Side-chain edits in a minibinder against geranylgeranyl diphosphate synthase

Target, geranylgeranyl diphosphate synthase from leotiomyceta: MQLKPSQSIHRLGTFGMDEELWTERKENILLAPYEYLAQHPGKDIRGQFIAAFNVWLQVPHESLDVISSVVKLLHTASLLIDDIEDASELRRGLPVANNIFGVAQTINSANYVYFKALSELETLDNPELVKIFTSELLNLHRGQGLDLYWRDTSTCPSELEYLDMVNHKTGGLFRLAVKLMQAESATSM

Starting binder, 63 residues: MSKSDKKIKSFLKILSKLLGIDDDLFEFYEKFKKKNGGKPTKSTRRKFVEEFLDEMFRELARQ

The site on the target was largely helical. It comprised a mostly hydrophobic stretch from Ile45 to Leu57 and a stretch of mixed character from Gly171 to Ala183, along with Glu128 and nearby loop residues. The binder addressed it mainly through its first and third helices. All structures and binding outcomes described here were computed, and none was measured.

The first design carried V49L, in the binder's third helix, and was predicted to hold the target more weakly than the starting binder. Binder Val49 had sat against target Phe53, Trp56 and Gln182, whereas the leucine variant could not be placed reliably on the target. Leucine is also hydrophobic but reaches farther, so the space may have been too tight. The edit was dropped.

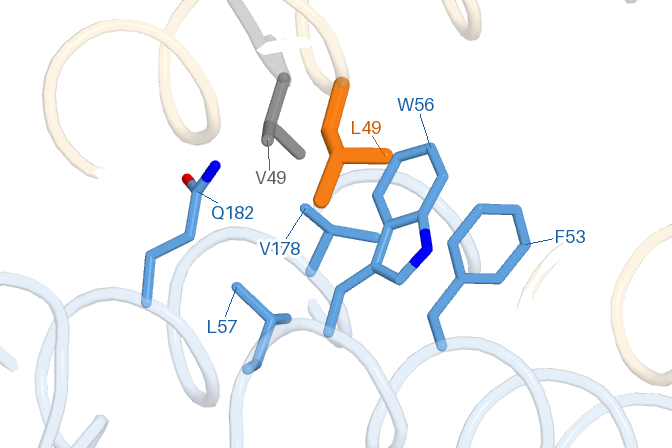
V49L near target Phe53, Trp56 and Gln182, with the old side chain gray, the new one orange and target residues blue. Throughout, dashed lines are the polar contacts of just the one model drawn; the description keeps to bonds found in a majority of the models.

A design combining F11H, L19E, F48L and E50L underperformed the starting binder in predicted binding. Binder Phe11 had lain against target Ala52, Phe53, Val55 and Trp56, and binder Leu19 against target Phe174. Binder Glu50 had met target Lys179 and hydrogen-bonded to Gln182, while binder Phe48 had no consistent partner. No dependable binding mode emerged. Polar groups facing hydrophobic surface could have been costly, as could the removal of a hydrogen-bonding group, but the edits were not separated and none was kept.

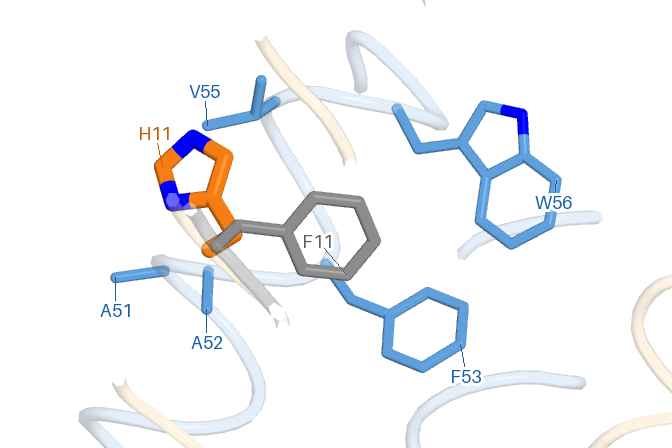
F11H, with the variant laid onto the earlier design's pose, near target Ala52, Phe53, Val55 and Trp56.

The V49F variant was computed to be a worse binder than the starting sequence and was set aside. As with leucine, the fit against target Phe53, Trp56 and Gln182 gave way to an uncertain placement. Both larger side chains thus pointed to a position suited to a compact residue.

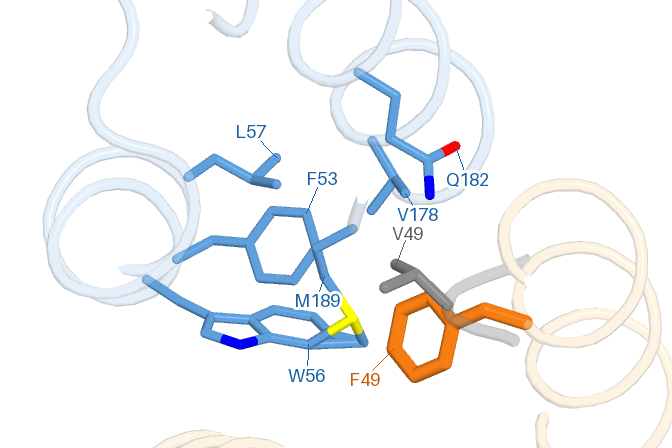
V49F near target Phe53, Trp56, Leu57 and Gln182.

With F57L, the target was expected to be held more weakly than by the starting binder. The ring of binder Phe57, in the third helix, had covered target Gly171 and Phe174, and the variant had no well-defined position on the target. In this sequence, the smaller leucine may have left too little hydrophobic contact to anchor the binder. Phe57 stayed in place.

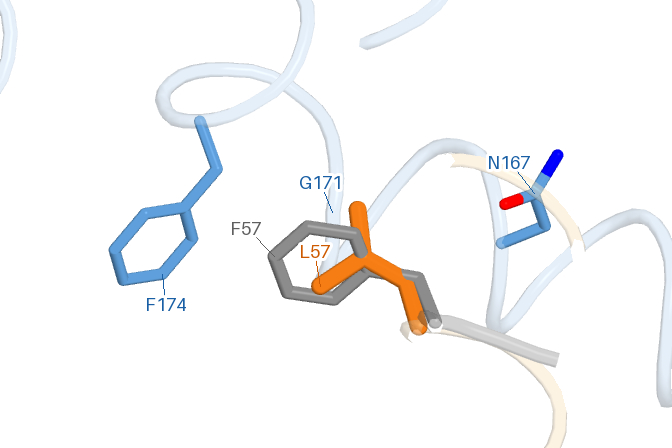
F57L near target Asn167, Gly171 and Phe174.

The design carrying F11V, in the first helix, outperformed the starting binder in predicted binding and became the best design so far. Of the target patch formed by Ala52, Phe53, Val55 and Trp56, the valine reached only Val55. Elsewhere, binder Asp54 gained a hydrogen bond to target Asn167. Reduced local contact did not explain the gain, although removing a bulky, rigid ring may have let the helices settle more comfortably.

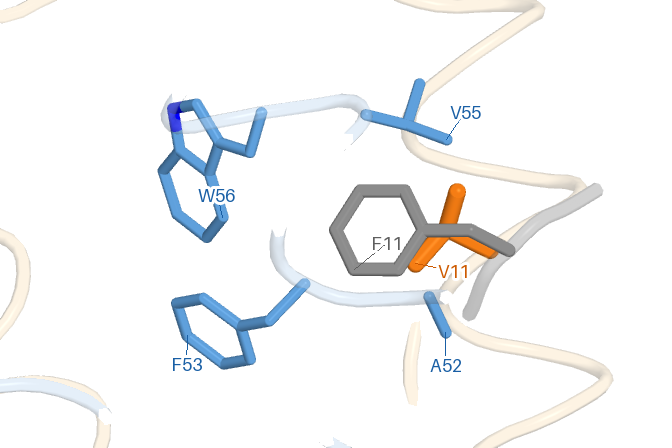
F11V near target Ala52, Phe53, Val55 and Trp56.

The M56Q variant was predicted to be a far worse binder than the best design so far. Binder Met56, in the third helix, had made no persistent contact with the target, yet the variant could not be reliably positioned. The methionine may have supported the binder's own hydrophobic packing, a role for which a polar amide is poorly suited. The edit was discarded.

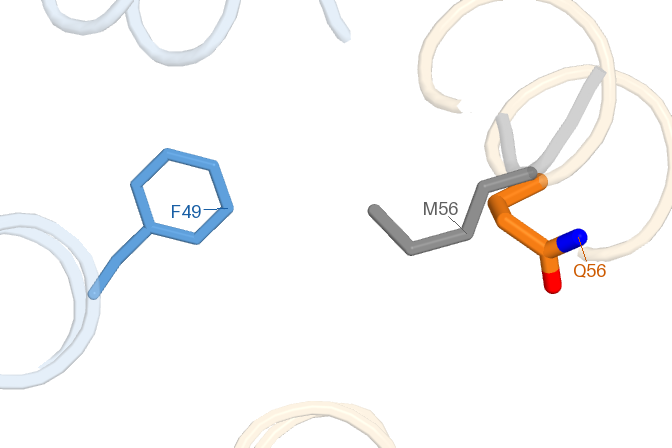
M56Q near target Phe49.

With F52E, the modeled hold on the target was far weaker than that of the best design so far. Binder Phe52, one helical turn from Met56, likewise had no consistent target partner, and the variant again lacked a credible binding mode. A charge on this hydrophobic face could have disturbed the fold or the edge of the interface. Phe52 was retained.

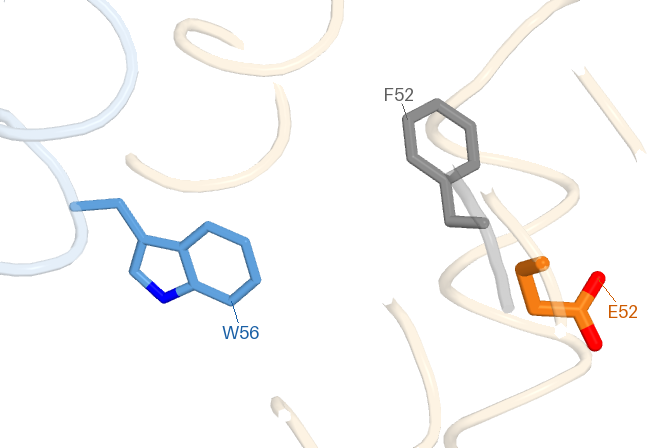
F52E near target Trp56.

The design carrying L19H fell far short of the best design so far in predicted binding and was not kept. Binder Leu19, in the first helix, had rested on target Phe174, and with histidine the complex became uncertain. The polar imidazole was probably a poor match for this nonpolar surface, as glutamate may have been in the earlier combination.

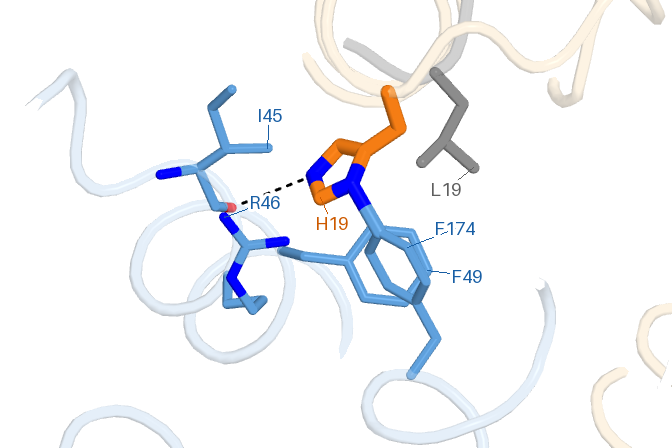
L19H near target Ile45, Arg46, Phe49 and Phe174.

The variant combining K7Y, K42P, R58L and R62F was computed to be a far worse binder than the best design so far. Binder Lys7 had touched target Val55, and binder Arg62 had touched target Leu163. Binder Arg58 had only grazed target Leu163 and Asn167, and binder Lys42 had no regular contact. The variant could not be placed with confidence. Proline can disrupt a helix, and the edits together removed considerable positive charge, but the cause remained unresolved. All were dropped.

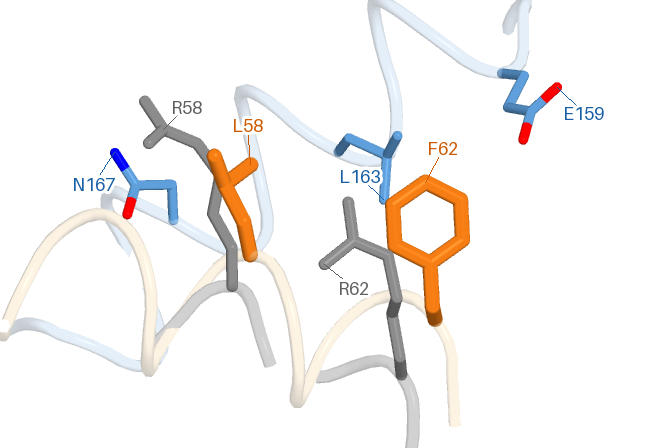
R62F and R58L near target Glu159, Leu163 and Asn167.

With V11M, the target was predicted to be held more tightly, and this became the best design so far. Where the valine had met only target Val55, the methionine reached target Ala52, Phe53 and Trp56, although the bond from binder Asp54 to target Asn167 was lost. A long, flexible side chain appeared to recover most of the surface covered by the original phenylalanine without the constraints of its ring.

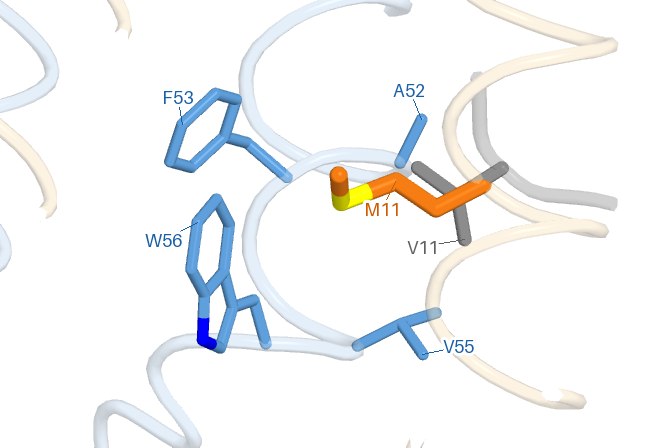
V11M near target Ala52, Phe53, Val55 and Trp56.

The design carrying K33M, in the second helix, underperformed the best design so far in computed binding. Neither side chain engaged the target consistently. However, hydrogen bonds were lost between binder Arg45 and the backbone of target Trp56, and between binder Glu50 and target Gln182. The effect therefore seemed indirect, perhaps a small shift of the third helix. Lys33 was retained.

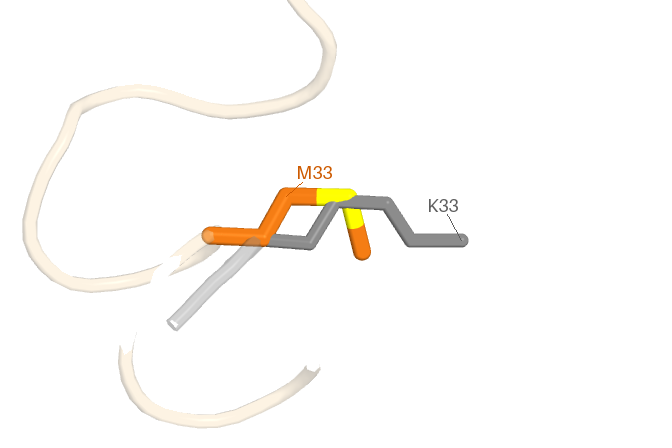
K33M, with no target residue close enough to be drawn.

The K7R variant was predicted to be about as good a binder as the best design so far. Lysine and arginine both lay against target Val55, as might be expected of similarly long, positively charged side chains. The best design so far was unchanged.

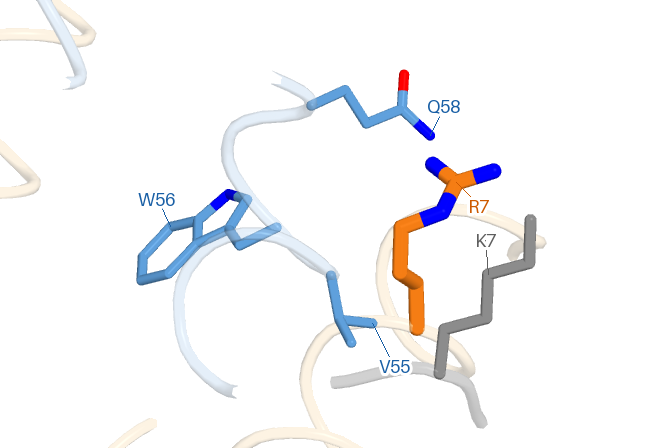
K7R near target Val55, Trp56 and Gln58.

With K7A, K42E, R46N and R62V together, the target was expected to be held far more weakly than by the best design so far. Binder Asn46 hydrogen-bonded to target Gln182 but lacked the salt bridge that Arg46 had made with target Glu128. Binder Ala7 only brushed target Val55, and binder Glu42 grazed target Thr187 where the lysine had rested on target Met189. Binder Val62 kept the contact with target Leu163. Binder Arg45 also lost its hydrogen bond to the target's Trp56 backbone, and target Gln182 lost its contact with binder Val49 and its hydrogen bond to binder Glu50. The missing salt bridge was a plausible contributor, though it was not tested alone. None of the edits was kept.

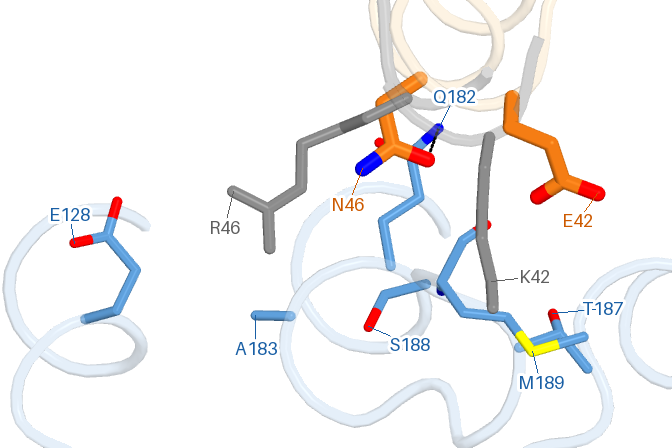
R46N and K42E near target Glu128, Gln182, Thr187 and Met189.

The design combining K7R, I14M, L19F and M56L outperformed the best design so far in predicted binding, and all four edits were carried forward. Binder Phe19 kept the contact with target Phe174 and added target Phe49. Binder Arg7 and Met14 preserved the contacts with target Val55 and Ala52, respectively, while binder Leu56 stayed hydrophobic and had no lasting target contact. Binder Leu15 gained target Ala52, and binder Tyr29 lost target Trp56. Broader aromatic packing at binder position 19 offered a reasonable explanation, but no single edit could be credited, and K7R alone had made little difference.

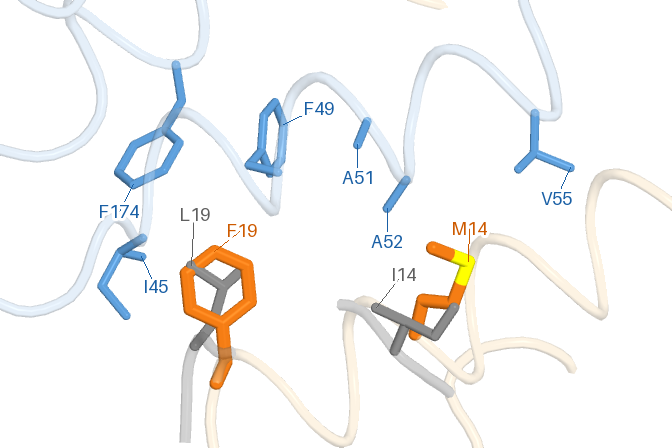
L19F and I14M near target Ile45, Phe49, Ala52 and Phe174.

The F57L variant, made on this new background, was computed to be a better binder than the best design so far and replaced it. The leucine kept the contacts with target Gly171 and Phe174. Binder Phe19 now reached target Ile45, binder Phe52 met target Trp56, and binder Val49 exchanged target Phe53 for target Leu57. Binder Ala61 lost target Val166. The same edit had been unfavorable in the starting binder, so its effect depended on the surrounding sequence. With binder Phe19 now also against target Phe174, a smaller neighbor may have fitted more easily, although other intervening edits could have mattered.

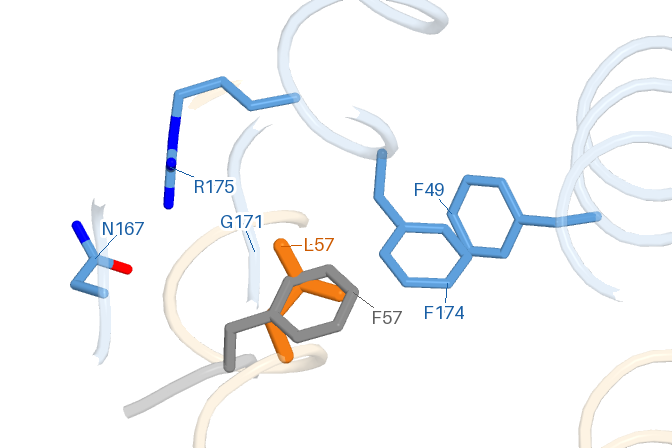
F57L near target Phe49, Gly171, Phe174 and Arg175.

With F52A, the predicted hold on the target was far weaker than that of the best design so far, and the edit was rejected. Alanine could not maintain the contact that binder Phe52 had made with target Trp56, and binder Val49 lost target Leu57. Together with F52E, this suggested that the position needed hydrophobic bulk, possibly to support the binder's fold as well as the interface.

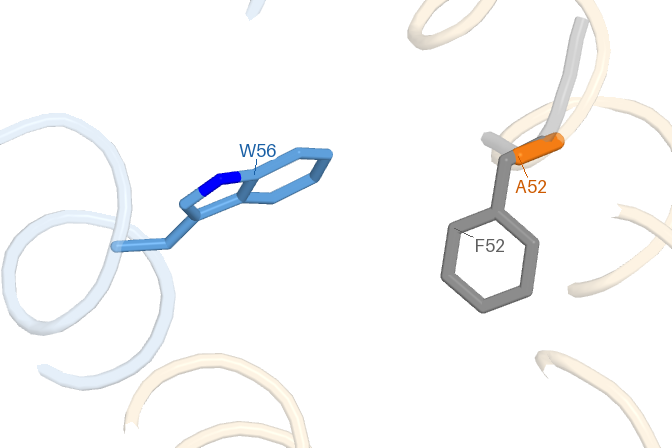
F52A near target Trp56.

The best design overall carried K7R, F11M, I14M, L19F, M56L and F57L. It was predicted to bind far better than the starting binder, with a confidently modeled interface.

Final binder: MSKSDKRIKSMLKMLSKLFGIDDDLFEFYEKFKKKNGGKPTKSTRRKFVEEFLDELLRELARQ

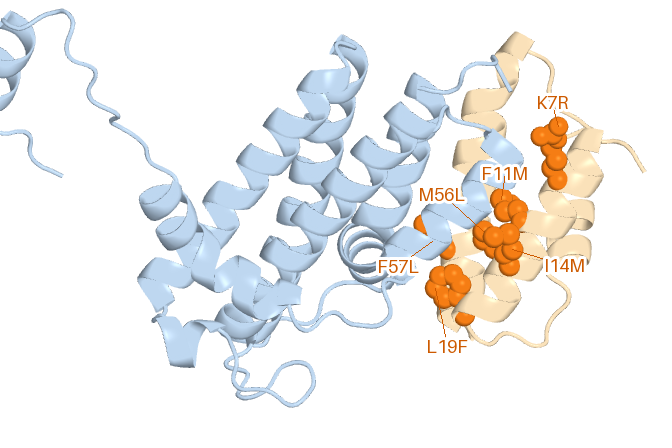
The whole final complex, with the target pale blue, the binder pale orange and side chains that differ from the start as orange spheres.

The predictions favored a continuous, well-fitted hydrophobic face on the binder's first and third helices. At binder position 11, flexible methionine suited target Ala52, Phe53 and Trp56 better than valine or phenylalanine did. Binder Met14, Leu15 and Leu18 extended that coverage toward target Ile45, and binder Phe19 spanned target Ile45, Phe49 and Phe174. In the third helix, the preferred binder residues were compact Val49 and bulky Phe52 against target Trp56, with Leu53 against target Phe53 and Val178 and a hydrophobic residue behind them at position 56. Leucine at binder position 57 was favored over phenylalanine only after the other edits were in place.

Around this face, the favored design kept salt bridges from binder Arg46 to target Glu128 and from binder Asp54 to target Arg175, and lysine or arginine served about equally at binder position 7. The predictions argued against polar or charged residues at binder positions 19, 52 and 56, enlarging position 49, shrinking position 52, replacing Lys33 with methionine, and removing several of the binder's positive charges at once.